User: What surface does this antibody Fv cover? Its target is an RNA polymerase sigma factor 70 region 4 type 2 domain-containing protein, possibly just one domain of it.

Target: MLLDLLDRLPEERREAFVLTQLLGLPYTEAAALGDCPVGTVRSRVARARMTLTALIADAEEVVRPYE

Starting Fv: VH: EVQLQQSGAELVRAGSSVKMSCKASGYTFTSSIMNWVKQRPGQGLEWIGYISPKVGYTKYNEKFKGKTTLTVDKSSSTAYMQLRSLTSEDSAVYFCARQPLTETPGRLDYWGQGTTLTVSS VL: DIQMTQTTSSLSASLGDRVTISCRASQDIEDNLNWYQQKPDGTVSLLIYYASKLRSGVPSRFSGSGSGTDYSLTISNLEQEDIATYFCQQYKKKPRTFGGGTKLEIK

Advisor: It covers a largely helical patch: hydrophobic Leu19, Leu23, Leu25, Ala32 and Leu33, flanked by acidic Glu11, Glu15, Glu29 and Asp35. All structures and binding effects here are computational predictions, with no experimental measurement behind them.

H: and L: mark the antibody's heavy and light chains, each numbered sequentially; unprefixed residues are the target's. Each trial mutates the template, the best design so far.

User: Would H:S52F + H:K54R be a gain or a loss for binding?

Advisor: A predicted gain, so this becomes the template. In CDR-H2, H:Ser52 only grazes Leu33, whereas phenylalanine packs against Leu25, Glu29 and Leu33. H:Arg54 keeps the salt bridge to Glu29 but loses lysine's contact with Leu25. Better hydrophobic coverage may explain the gain, though neither mutation is tested alone.

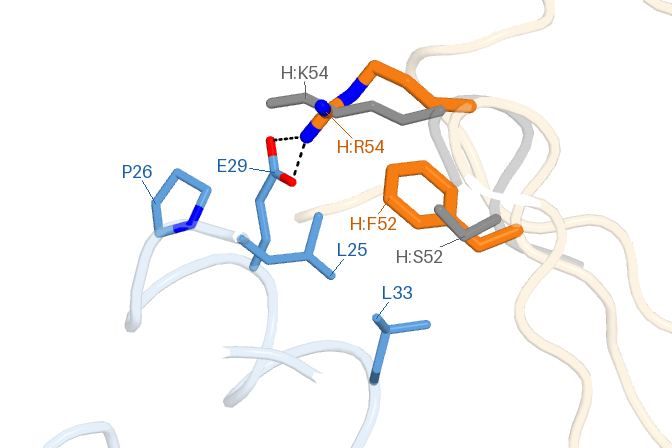
H:S52F + H:K54R beside Leu25, Glu29 and Leu33, with old side chains gray, new ones orange and target residues blue. These views use one predicted model apiece and draw its polar contacts as dashes; the text counts only contacts that most of the models share.

User: Is H:Y50M + H:F52P worth pursuing?

Advisor: No, it is predicted to bind far worse. The template's H:Tyr50 rests on Leu33 and hydrogen-bonds to its backbone, alongside H:Phe52. The variant has no reliable pose, so its contacts are unknown. Removing both rings from Leu33 is a plausible cause, and proline may also distort the loop.

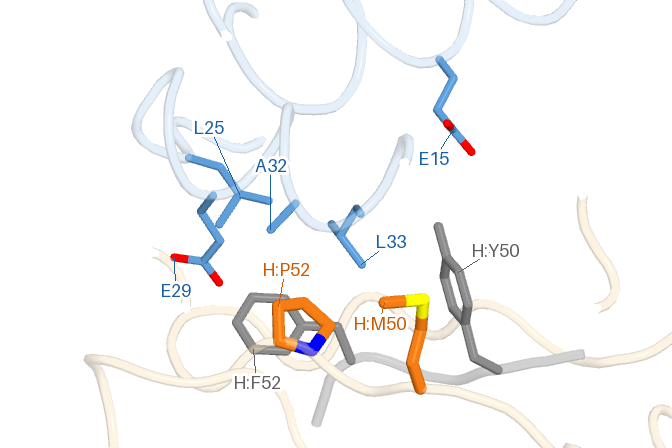
H:Y50M + H:F52P near Leu25, Glu29 and Leu33.

User: Is H:I33M + H:Y50M going to bind worse?

Advisor: Yes, worse in the prediction. In CDR-H1, H:Met33 touches Ala32 as well as isoleucine's partner, Leu33. H:Met50 still packs against Leu33 but has no hydroxyl to bond with its backbone. That lost bond may outweigh the added packing.

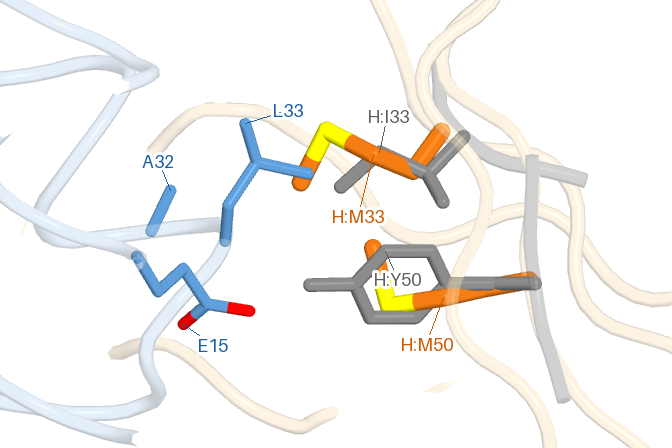
H:I33M + H:Y50M beside Ala32 and Leu33.

User: Should I prioritize H:R54K + H:Y57T + H:L101N + H:T102G?

Advisor: No, predicted binding falls sharply, and no dependable pose emerges. In the template, H:Arg54 pairs with Glu29, and H:Tyr57 hydrogen-bonds to Glu15 while covering Leu19 and Leu23. In CDR-H3, H:Leu101 leans on Glu29 and H:Thr102 brushes Ala32. Threonine is probably too short to replace tyrosine, but four mutations share the blame.

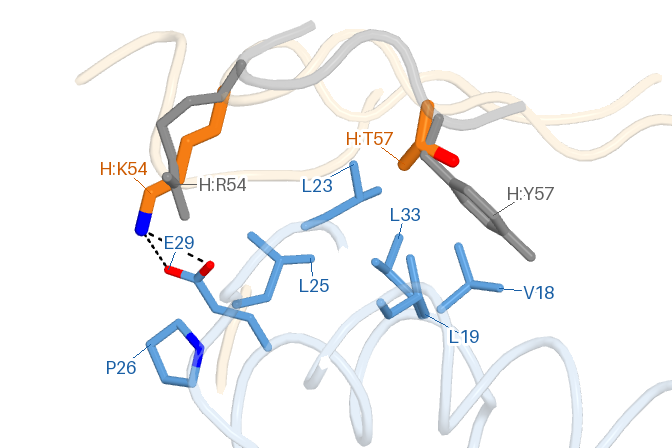
The H:R54K + H:Y57T portion, near Leu19, Leu23, Leu25 and Glu29.

User: Is binding impaired by H:I33W + H:K59Y + L:Y91K + L:K94N?

Advisor: Yes, severely, according to the prediction, which cannot place the antibody with confidence. Gone are the lysines behind H:Lys59's salt bridges to Glu11 and Glu15 and L:Lys94's to Asp35, along with L:Tyr91's ring against Asp35. Tryptophan might also crowd Leu33 where H:Ile33 fits. The causes cannot be separated.

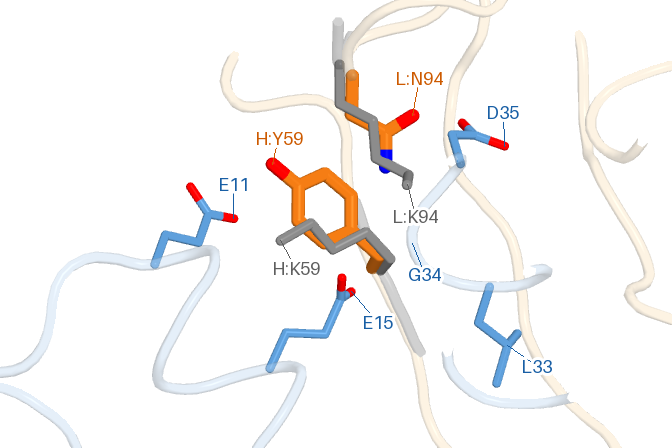
The H:K59Y + L:K94N portion, overlaid on the template's pose near Glu11, Glu15 and Asp35.

User: Describe the predicted binding consequence of H:R54K + H:L101V.

Advisor: Improvement. Restoring H:Lys54 recovers the packing against Leu25 while keeping the Glu29 salt bridge. H:Val101 retains leucine's contact with Glu29 and adds Ala32, suggesting that a compact branched side chain fits well. Either could be responsible, and both enter the template.

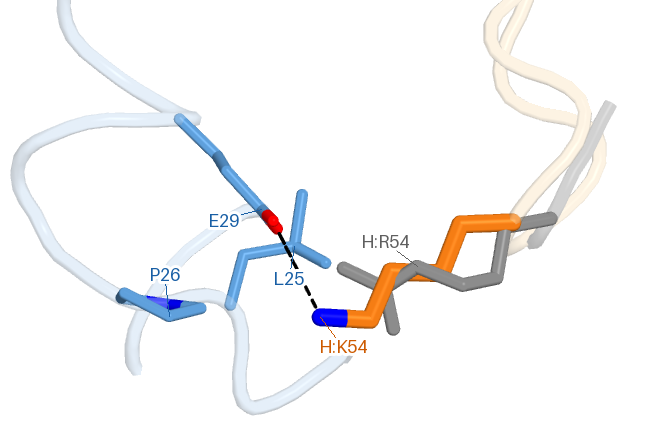
H:R54K beside Leu25, Pro26 and Glu29.

User: Would H:F52I + H:Q99F be a gain or a loss?

Advisor: A large predicted loss, with no trustworthy pose. Isoleucine may not span Leu25, Glu29 and Leu33 as H:Phe52 does. In CDR-H3, H:Gln99 hydrogen-bonds to the backbone of Ala32, which a phenylalanine side chain cannot do.

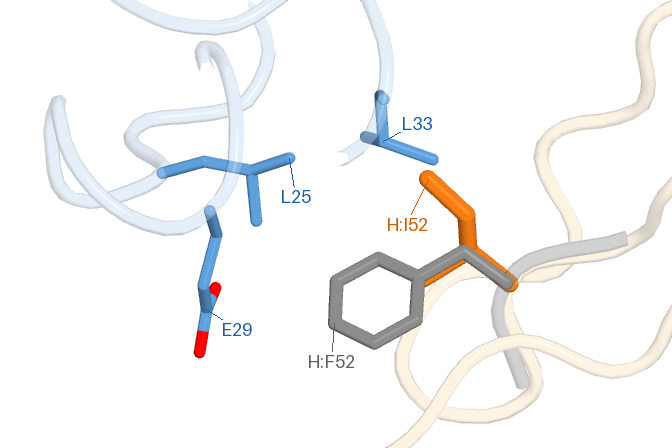
H:F52I overlaid on the template's pose, near Leu25, Glu29 and Leu33.

User: Is L:E30D + L:K53N + L:K92R + L:K94F worth pursuing?

Advisor: Yes, it is expected to bind better, and all four carry forward. The first three positions make no lasting target contact before or after. In CDR-L3, L:Lys94's salt bridge to Asp35 and hydrogen bond to the Leu33 backbone give way to phenylalanine packing against Gly34 and Asp35. H:Lys59 also loses its bridge to Glu11.

Glycine leaves the backbone exposed, which may suit a flat ring, and L:Arg96 still supplies Asp35 with a positive partner. L:K94F is thus a likely contributor, although it is not isolated.

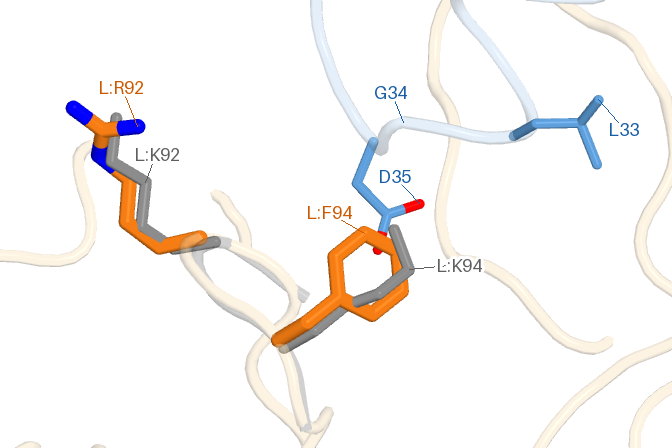
The L:K92R + L:K94F portion, with Leu33, Gly34 and Asp35.

User: Is H:F52I + H:Q99W going to bind worse?

Advisor: Yes, far worse in the model, again without a credible pose. H:Phe52's ring is removed, and tryptophan is much bulkier than the glutamine that bonds to Ala32's backbone. Since both H:F52I trials also replace H:Gln99, either position could be at fault.

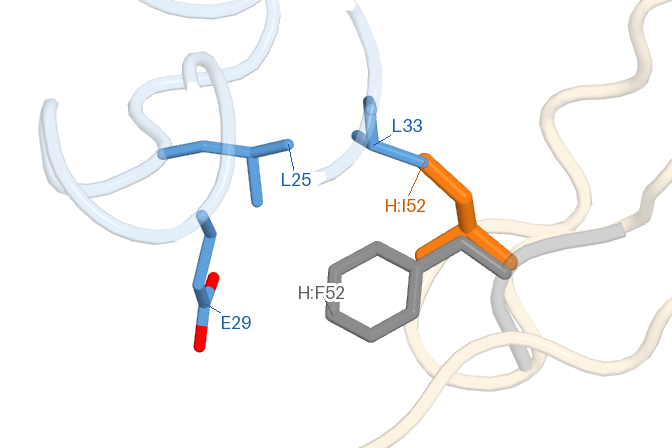
H:F52I superimposed on the template's pose beside Leu25, Glu29 and Leu33.

User: Should I prioritize H:Y50H + H:Y57D?

Advisor: No, computed binding drops steeply. H:His50 touches Leu33 but misses tyrosine's backbone hydrogen bond. H:Asp57 keeps only the Leu19 contact, losing the Glu15 hydrogen bond and Leu33 packing, and puts a negative charge near Glu15. Repulsion probably compounds these losses, despite a new contact between H:Val101 and Thr28.

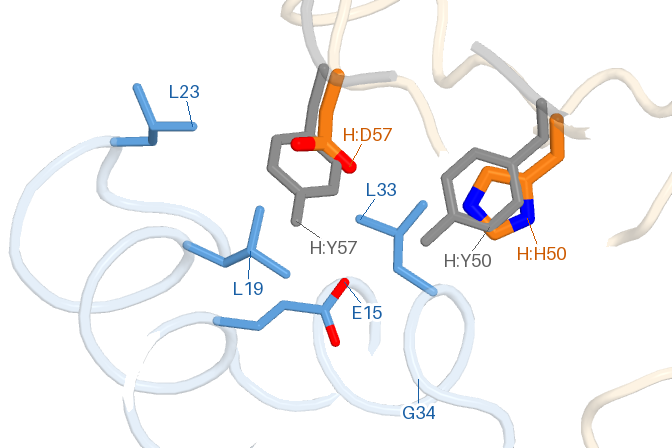
H:Y50H + H:Y57D among Glu15, Leu19, Leu23 and Leu33.

User: Is binding impaired by H:Y50F + L:Y91F?

Advisor: Yes, it is predicted to weaken. Each mutation removes just a hydroxyl. H:Phe50 stays against Leu33 without the backbone hydrogen bond, and L:Phe91 only skims Asp35, where tyrosine packs against it. H:Pro105 gains contact with Ala32, yet the result suggests at least one hydroxyl matters.

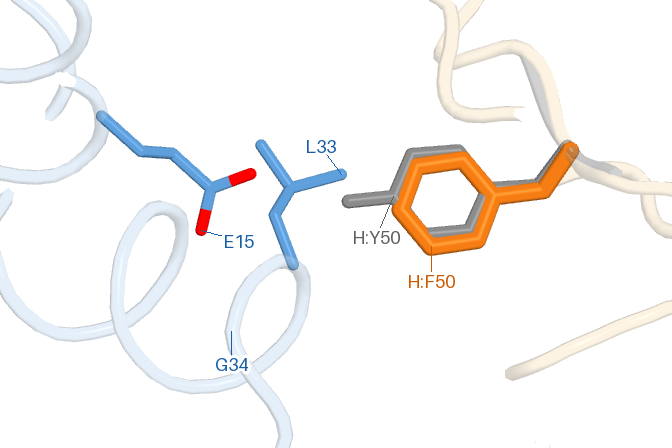
H:Y50F near Glu15, Leu33 and Gly34.

User: What is the predicted binding consequence of H:Y57S + L:F94Y?

Advisor: Decline. It is a large one, even though L:Tyr94 keeps the packing on Gly34 and Asp35 and adds hydrogen bonds to Asp35 and the Leu33 backbone. H:Ser57 hardly reaches Leu19 and loses tyrosine's contacts with Glu15 and Leu33, which seems the likelier cause.

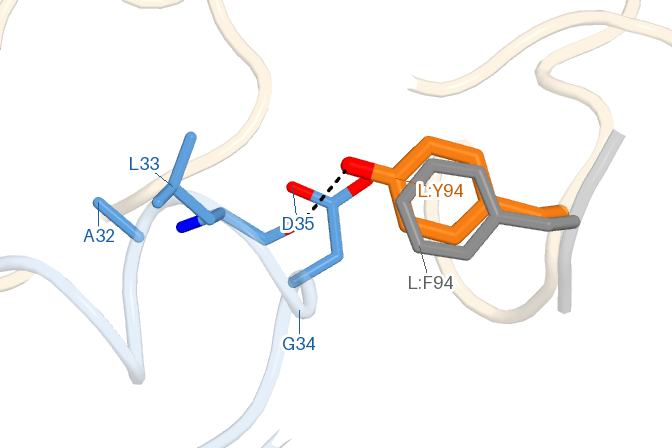
L:F94Y beside Leu33, Gly34 and Asp35.

User: Would H:F52S + H:P105L + L:F94Y + L:R96K be a gain or a loss?

Advisor: A heavy predicted loss, leaving the pose uncertain. H:Phe52 reverts to the serine that scarcely reaches Leu33 in the starting design. The other mutations alter three residues around Asp35: H:Pro105 and L:Phe94, which pack against it, and L:Arg96, its salt-bridge partner. Disturbing both areas may be too much.

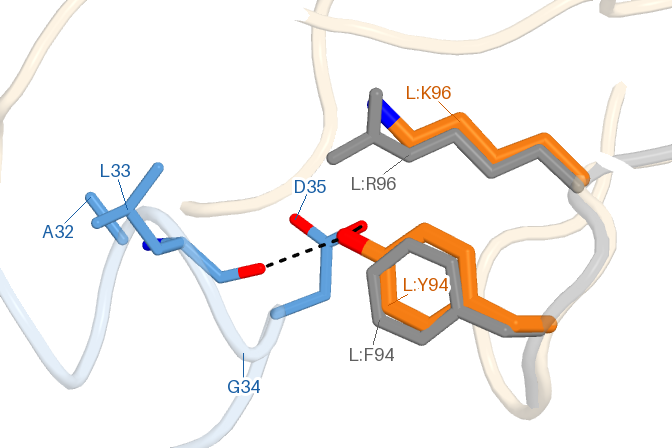
The L:F94Y + L:R96K portion, near Leu33, Gly34 and Asp35.

User: Is H:I33V + H:F52Y worth pursuing?

Advisor: Not for binding, which is predicted to be about the same, so the template stays. H:Tyr52 preserves phenylalanine's packing and adds a hydrogen bond to Glu29, while the shorter H:Val33 keeps Leu33 but loses Ala32. Nearby packing shifts too, with H:Tyr57 trading Leu33 for Leu23 and H:Val101 leaving Ala32. Gains and losses may cancel.

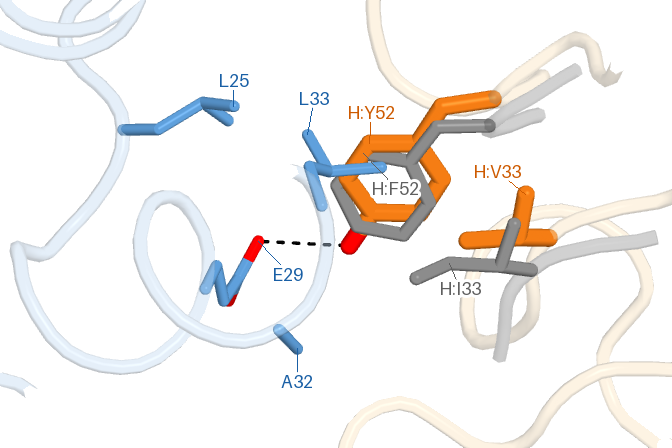
H:I33V + H:F52Y beside Leu25, Glu29, Ala32 and Leu33.

User: Is H:Y57W + H:G106K + L:F94Y + L:R96K going to bind worse?

Advisor: Yes, the prediction is far worse. H:Trp57 packs against Glu15, Val18, Leu19 and Leu23 but loses tyrosine's hydrogen bond to Glu15. H:Lys106 forms a salt bridge to Asp35 in place of glycine's backbone hydrogen bond, while L:Lys96 loses arginine's bridge and makes no stable contact. L:Tyr94 bonds to the Leu33 backbone but leaves Gly34, and H:Gln99 loses its bond to Ala32. The new contacts apparently cannot replace the old polar network.

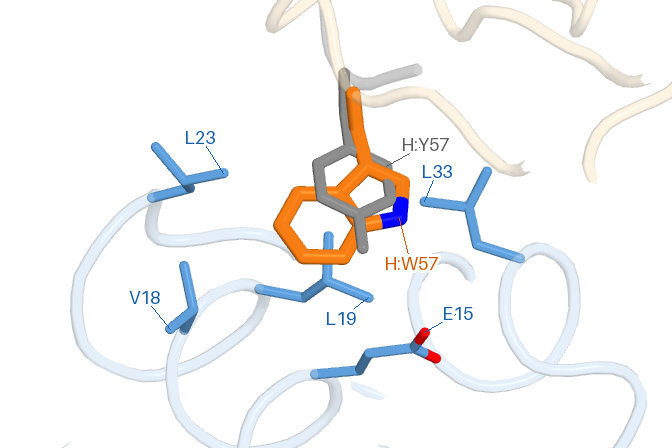
H:Y57W among Glu15, Val18, Leu19, Leu23 and Leu33.

User: Which design is best overall?

Advisor: The one carrying H:S52F + H:L101V + L:E30D + L:K53N + L:K92R + L:K94F, with H:Lys54 restored. It has a confidently modelled interface and is predicted to bind far better than the start.

Final Fv: VH: EVQLQQSGAELVRAGSSVKMSCKASGYTFTSSIMNWVKQRPGQGLEWIGYIFPKVGYTKYNEKFKGKTTLTVDKSSSTAYMQLRSLTSEDSAVYFCARQPVTETPGRLDYWGQGTTLTVSS VL: DIQMTQTTSSLSASLGDRVTISCRASQDIDDNLNWYQQKPDGTVSLLIYYASNLRSGVPSRFSGSGSGTDYSLTISNLEQEDIATYFCQQYRKFPRTFGGGTKLEIK

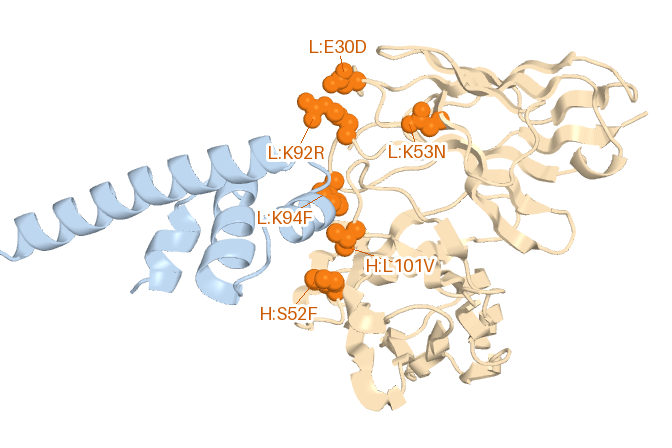
The final complex, with the target pale blue, the binder pale orange and side chains that differ from the start as orange spheres.

User: What does this target want from a binder?

Advisor: The predictions favor aromatic cover for its leucines, supported by well-placed polar bonds, though every trial combines mutations and single-position preferences are inferred. H:Tyr50 anchors Leu33 and its backbone, H:Tyr57 links Glu15 to the leucine patch, and phenylalanine or tyrosine at H:52 spans Leu25, Glu29 and Leu33. Compact H:Ile33 and H:Val101 fit against Ala32, with H:Gln99 bonding to its backbone.

The acidic rim suits positive partners: H:Lys54 for Glu29, H:Lys59 for Glu15 and L:Arg96 for Asp35. Around Asp35, the favored arrangement also includes L:Tyr91, L:Phe94, H:Pro105 and H:Gly106.

The predictions argue against replacing either CDR-H2 tyrosine, putting an acid beside Glu15, swapping L:Arg96 for lysine, or pairing loss of the H:52 ring with a bulky aromatic at H:99.